A nanobody against a phage tail assembly chaperone

The target is a tail assembly chaperone from an unclassified Caudoviricetes virus, possibly a single domain of it.

Target sequence: MRKIVLGKTPKNFKRQVEVTLPDGEKTKIEISFIYRTRTELAKFFSDINAEIEDSVTGKQIESMADLTSVELDADVETLMQIMDGWNLSVDFNEANVRQFCDELPEASLDIVNNYFLGSRVLRTGN

Starting nanobody, numbered sequentially along the chain: DVQLVESGGGLVQPGGSLRLSCAASGRTSSTYVTGWFRQAPGKAREFVVAIDWRGRILDAVSLEGRFTISRDNAKNTVYLQINSLRPEDTAVYYCASNDKSVRYLWFLEELYNYWGQGTLVTVSS

Here is the predicted structure of the unmutated complex.
């Protein structure tokens, strides 16, 4: 019988995440996510939404290129805070995460939503 | 203020298709995300699919790609194409939108501040 020991939460956990390729086809990658408790997740979500809103509000957004740069920066920052590894053939680091987000514009959306959905009571189809 | 009006619901046989429309009026230039939700009789309302101003799409994985969202900016209208309809797809379908930067977690109803009145889809068994 496995015993529950409070205060011994895992550091990370692995999950298969379906991401959307540039042509709209979907594929799965394995991501190592940083574990957060229910209350830590709630605080993290509130913090990242506030940070993104502040970035846009405080910046002079004059073009699609400016808006894209702000969104890319926010995506990279978010992913570096929720992931600590992946099964891609390139190393997991900020530079490669930035290239990943830039080349796959829906990937951060897919990953962040999997992180929260997979950590909640909500069912996913994966 | 934004007003949303759904249309296109109706009675359909299993295996059939429907296209729902969500026509937006008012301050539509500030819309960030538009989403579709549905509520089956006796159940909680659930997320179906959403699209943002850039055309990024988040769909509920459990729906197996049968639900396709698209947008016509000239008409300020978002569409939901429902294919291979099943009896369990019977529900009132709601369109919702948000005018704040909502970057993630578009499945959360509390992030949407404008809602339509819904359109009924019935799939006969």

All structures and outcomes here are computed predictions, and none has been checked by experiment.

1. W53V+I57Y, in CDR2 of the starting binder, is predicted to be harmless but no improvement. W53 lies against target M64 and L67, whereas the smaller valine keeps no lasting contact. I57 makes a backbone hydrogen bond to target E106, which Y57 only grazes. Binder R54 now reaches target M64, perhaps offsetting these losses. The starting design is kept.

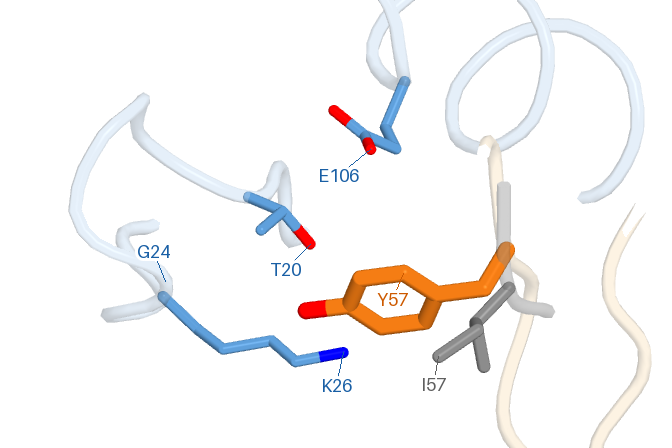
I57Y near target T20, G24, K26 and E106, with the old side chain gray, the new one orange and target residues blue. Here and below, any dashes link polar atoms that lie close in one sampled model; the text follows the consensus of the predictions, so the two can differ.

2. S101Y+W106L, in CDR3, is expected to enhance affinity. S101 merely brushes target I52, but tyrosine covers target I52, V56 and E71 and hydrogen-bonds to E71. L106 gives up the tryptophan's contact with target L109. The binder settles differently, losing polar links to target E106 and K26 while its Y104 gains hydrogen bonds to N49 and A74. The new ring is the likelier source of the gain, and both mutations are carried forward.

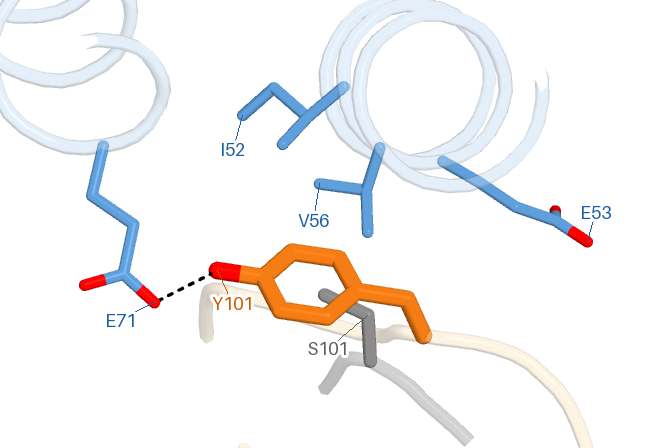
S101Y beside target I52, E53, V56 and E71.

3. Y101S+L108F is predicted to be severely damaging. Back at serine, this CDR3 position retains only target V56, losing I52 and the hydrogen bond to E71. Further along the loop, L108 rests on target F116, whereas phenylalanine meets R120 instead. The result supports a role for the tyrosine, although F108 may share the blame. The best design so far is unchanged.

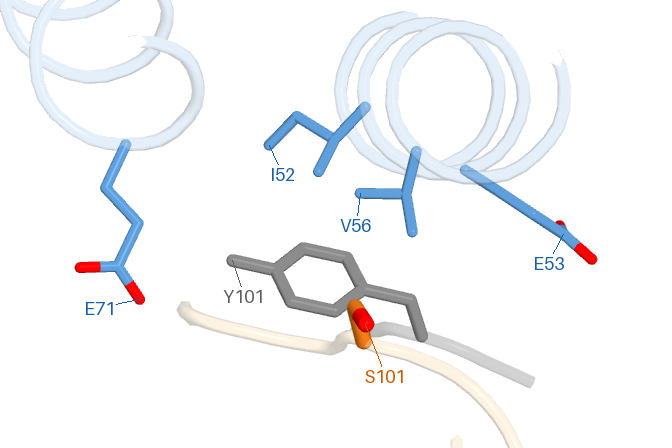
Y101S with target I52, E53, V56 and E71.

4. V33L+W53F is predicted to stabilize the complex. Position 33, in CDR1, has no lasting contact with the target as either residue. In CDR2, phenylalanine sits against target L67 as tryptophan did, and binder Y101 now reaches L67 too. The smaller ring may let the loops fit more closely, but the contacts explain little. This variant becomes the best design so far.

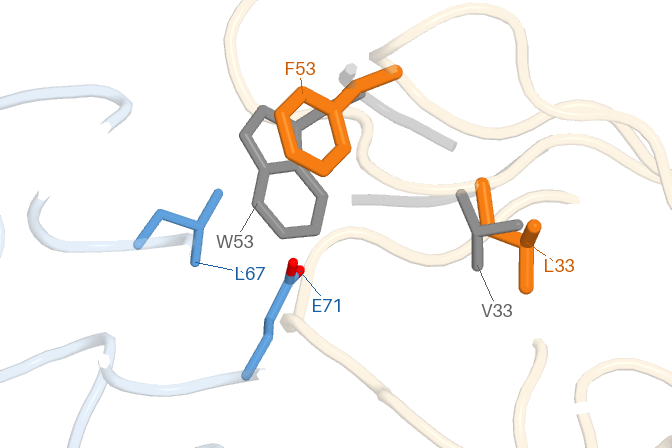
W53F and V33L, with target L67 and E71.

5. Y101L+R103S is predicted to destabilize the complex greatly, leaving no reliable model of how it binds. Before mutation, Y101 hydrogen-bonds to target E71, and its CDR3 neighbor R103 forms salt bridges with target E71 and D75. Both also cover target I52. Leucine has no hydroxyl and serine is short and uncharged, so the acidic pair probably loses key partners. The variant is dropped.

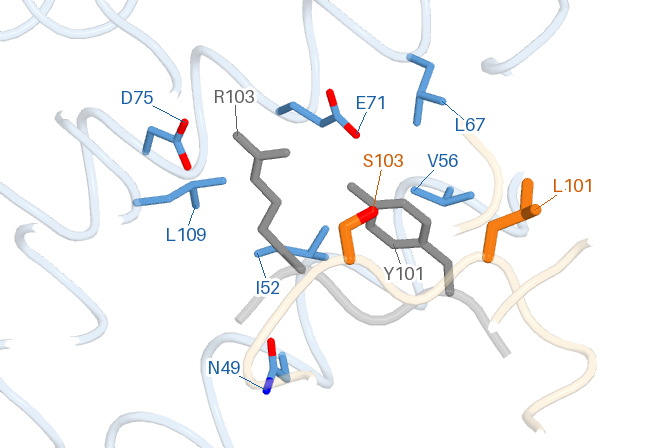
R103S and Y101L laid onto the earlier design's pose, near target I52, V56, E71 and D75.

6. N98T+L106P is predicted to be harmful and is not kept. Neither CDR3 position holds a contact with the target before or after. Yet binder Y104 loses target I48 and hydrogen bonds to N49 and the D75 backbone, while binder L108 picks up target F45. The effect appears indirect, perhaps because proline restricts the backbone close to Y104.

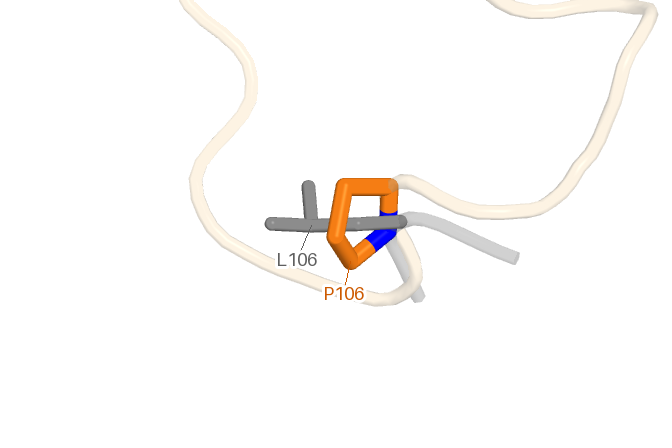
L106P, with no target residue near enough to draw.

7. Y101N+F107M, both in CDR3, is expected to reduce affinity sharply. Asparagine only skims the target surface that tyrosine covered, and the hydrogen bond to E71 disappears. F107 spans target F116 and L117, while methionine holds just L117. The binder repositions, and its Y104 loses hydrogen bonds to target N49, A74 and D75. Both sites plausibly benefit from a broad ring, and the earlier residues stay.

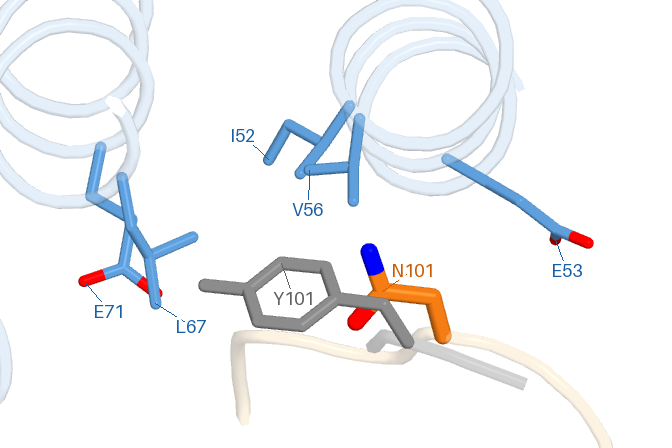
Y101N among target I52, E53, V56, L67 and E71.

8. Y104F+F107Y is predicted to be damaging. Y104, in CDR3, nestles among target F45, I48, I52, L109 and V112 and hydrogen-bonds to D75, T78 and the nearby backbone. Phenylalanine keeps much of the packing, but of the hydrogen bonds only the backbone link to N49 survives. Y107 trades target F116 for N113. The missing hydroxyl at 104 is the likelier cause, and the variant is set aside.

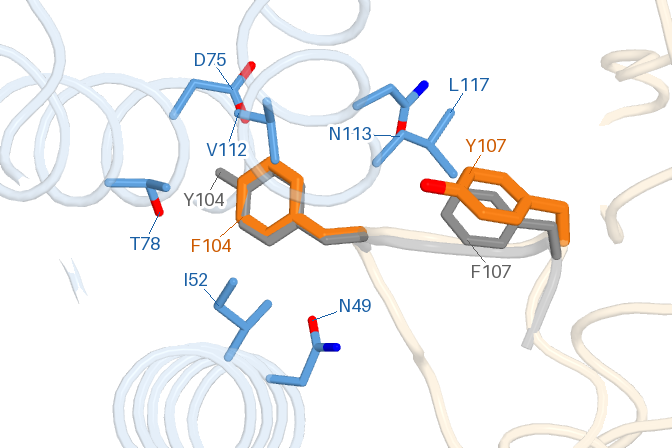
Y104F and F107Y with target N49, I52, D75, T78, V112, N113 and L117.

9. For L58R+L105P, the prediction is a strongly destabilized complex. In CDR2, arginine reaches target L109 where leucine only brushed N113. In CDR3, L105 fits against target F45 and F116, but proline makes only glancing contact with F45 and N113. The binder moves, and its Y104 loses target I48. Proline probably both shrinks the hydrophobic contact and distorts the loop. Neither mutation is retained.

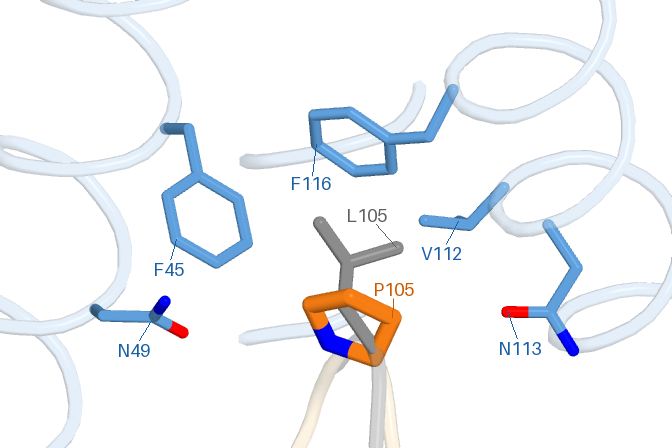
L105P near target F45, N49, V112, N113 and F116.

10. Y101N+R103Q is predicted to be highly damaging, and no dependable binding arrangement emerges. Both amides can form hydrogen bonds, but asparagine lacks the ring that covers target I52 and V56, and glutamine lacks the charge that pairs with target E71 and D75. Polarity alone seems insufficient for this pair of CDR3 positions. The best design so far stands.

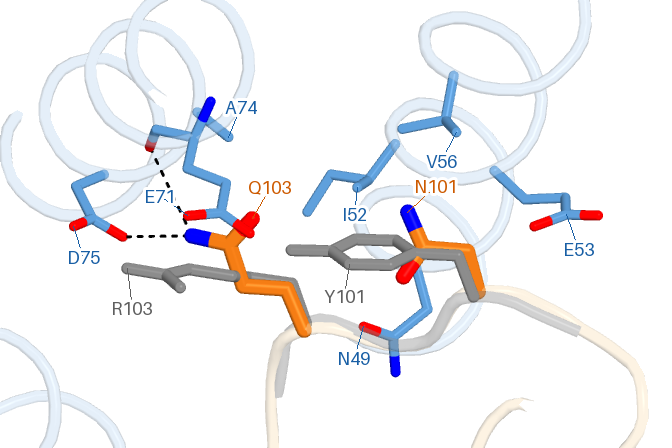
R103Q and Y101N with target I52, V56, E71 and D75.

11. R54V+L58H, in CDR2, is predicted to be advantageous. R54 touches target M64 and forms a salt bridge with E71. Valine contacts both M64 and L67, a good match for that nonpolar patch, and as the binder reorients, its R56 takes over the bridge to E71. H58 loses the leucine's faint contact with target N113. This exchange of roles may outweigh some lost CDR3 contacts, and both mutations are adopted.

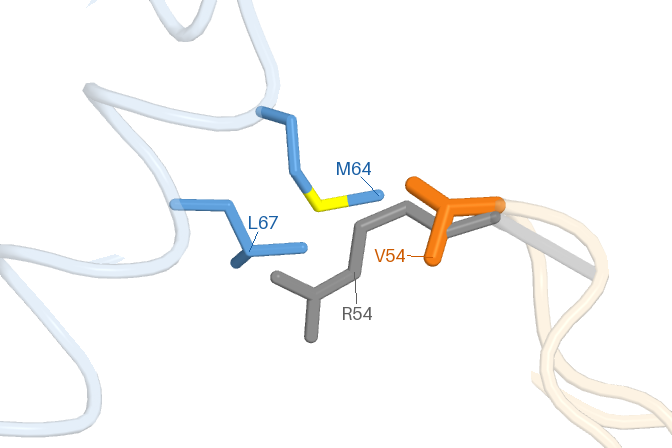
R54V beside target M64 and L67, with the old binder laid onto the new pose.

12. D99S+L111N is predicted to be helpful. Neither CDR3 residue engages the target beforehand, and afterwards S99 only grazes target T57. The gains lie elsewhere: binder Y32 hydrogen-bonds to the backbone of target G58, the Y101 backbone bonds to target T57, and Y104 meets target F45. Removing a negative charge may ease the approach to this acidic face, though the mutations are not separated. This is now the best design so far.

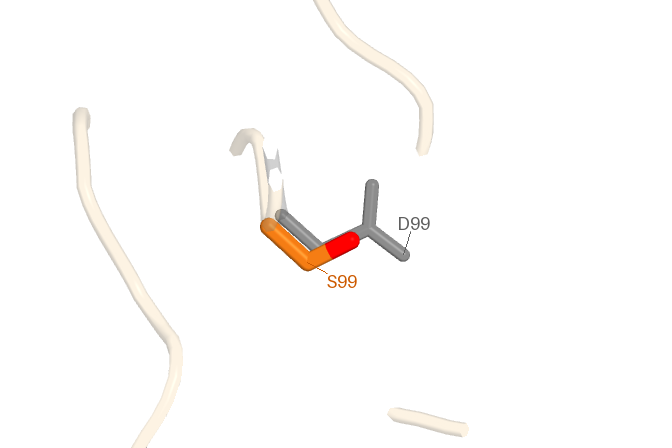
D99S, with no target residue within drawing range.

13. R56L+Y101F is expected to reduce affinity greatly. Leucine in CDR2 loses the arginine's salt bridge to target E71. F101 still covers target I52 and V56 but no longer hydrogen-bonds to E71 or T57, and binder Y32 lets go of the target's T57–G58 loop. Since both mutations withdraw a partner from E71, that glutamate probably needs polar support. The variant is discarded.

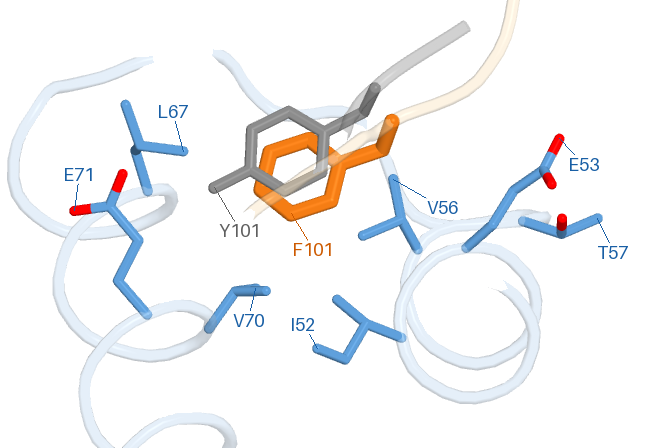
Y101F with target I52, V56, T57, L67 and E71.

14. K100D+V102T, in CDR3, is predicted to destabilize the complex. K100 lies along target E53, and aspartate puts a like charge beside it. T102 loses the valine's light touch on target N49. Binder Y32 and Y101 lose their hydrogen bonds to the target's T57–G58 loop, although L105 gains contacts. Repulsion is a reasonable explanation, and neither mutation is carried forward.

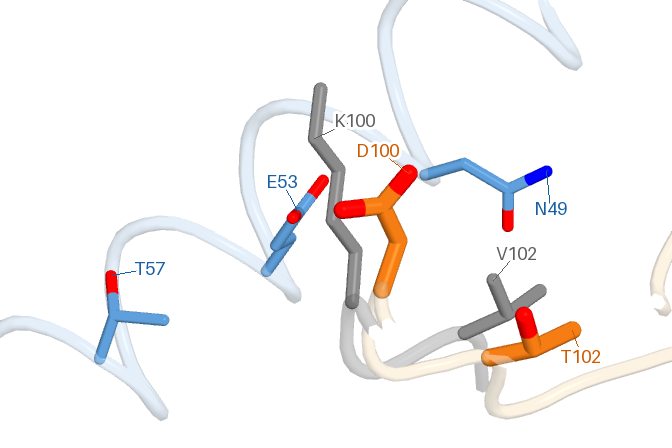
K100D and V102T near target N49, E53 and T57.

15. Y101F+R103H is predicted to be very harmful. F101 keeps its nonpolar contacts but loses the hydrogen bonds to target E71 and T57. Histidine, shorter than arginine and mostly neutral, hydrogen-bonds to target D75 but forms neither salt bridge. Binder Y32 again releases the target loop. Ring packing apparently cannot replace these polar interactions, so the variant is rejected.

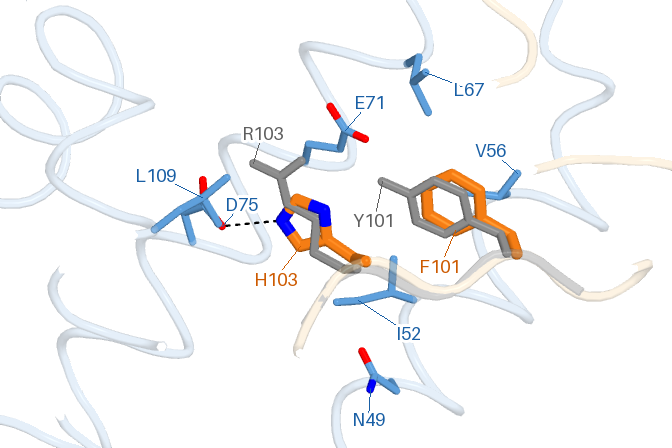
Y101F and R103H with target I52, V56, L67, E71 and D75.

16. R103K+L105M is expected to reduce affinity. Lysine keeps the salt bridge to target D75 but loses the one to E71, along with contacts to N49, I52 and L109. Methionine retains target F45 and F116 and adds L117 and a backbone hydrogen bond to N113, while binder Y104 loses target F45 and I48. Arginine's broad guanidinium group probably spans the two acids better than a single amine can. The mutations are not kept.

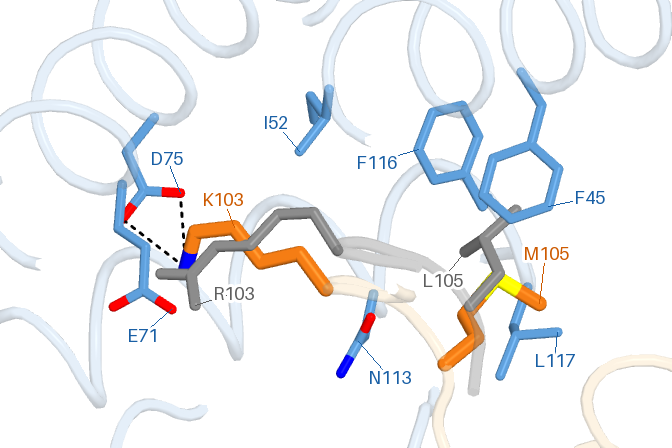
R103K and L105M with target F45, I52, E71, D75, F116 and L117.

The best design overall is variant 12, which carries V33L+W53F+R54V+L58H+D99S+S101Y+W106L+L111N. Its interface is modelled with confidence and is predicted to be far better than the starting one.

Final sequence: DVQLVESGGGLVQPGGSLRLSCAASGRTSSTYLTGWFRQAPGKAREFVVAIDFVGRIHDAVSLEGRFTISRDNAKNTVYLQINSLRPEDTAVYYCASNSKYVRYLLFLEENYNYWGQGTLVTVSS

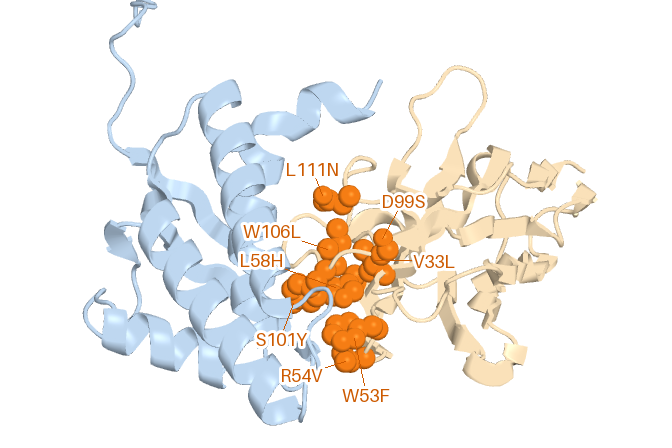
The whole final complex, with the target pale blue, the binder pale orange and side chains that differ from the start as orange spheres.

On this largely helical target surface, the predictions favor a CDR3 that combines hydrophobic packing with partners for the acidic E71 and D75. Binder Y101 covers target I52 and V56 and hydrogen-bonds to E71, R103 bridges both acids, and Y104 fills a nonpolar site while bonding to target D75 and T78. Hydrophobic binder residues L105, F107 and L108 cover the patch formed by target F45, F116 and L117. At the edges, the models favor nonpolar F53 and V54 in CDR2 against target M64 and L67, binder R56 paired with target E71, and binder Y32 bonded to the target's T57–G58 loop.

The predictions argue against removing the tyrosine hydroxyls at binder positions 101 and 104, replacing R103 even with lysine, placing an acid beside target E53, or putting proline at binder positions 105 or 106. Because every variant pairs two mutations, these preferences are inferences, firmest at 101 and 103, where several different replacements point the same way.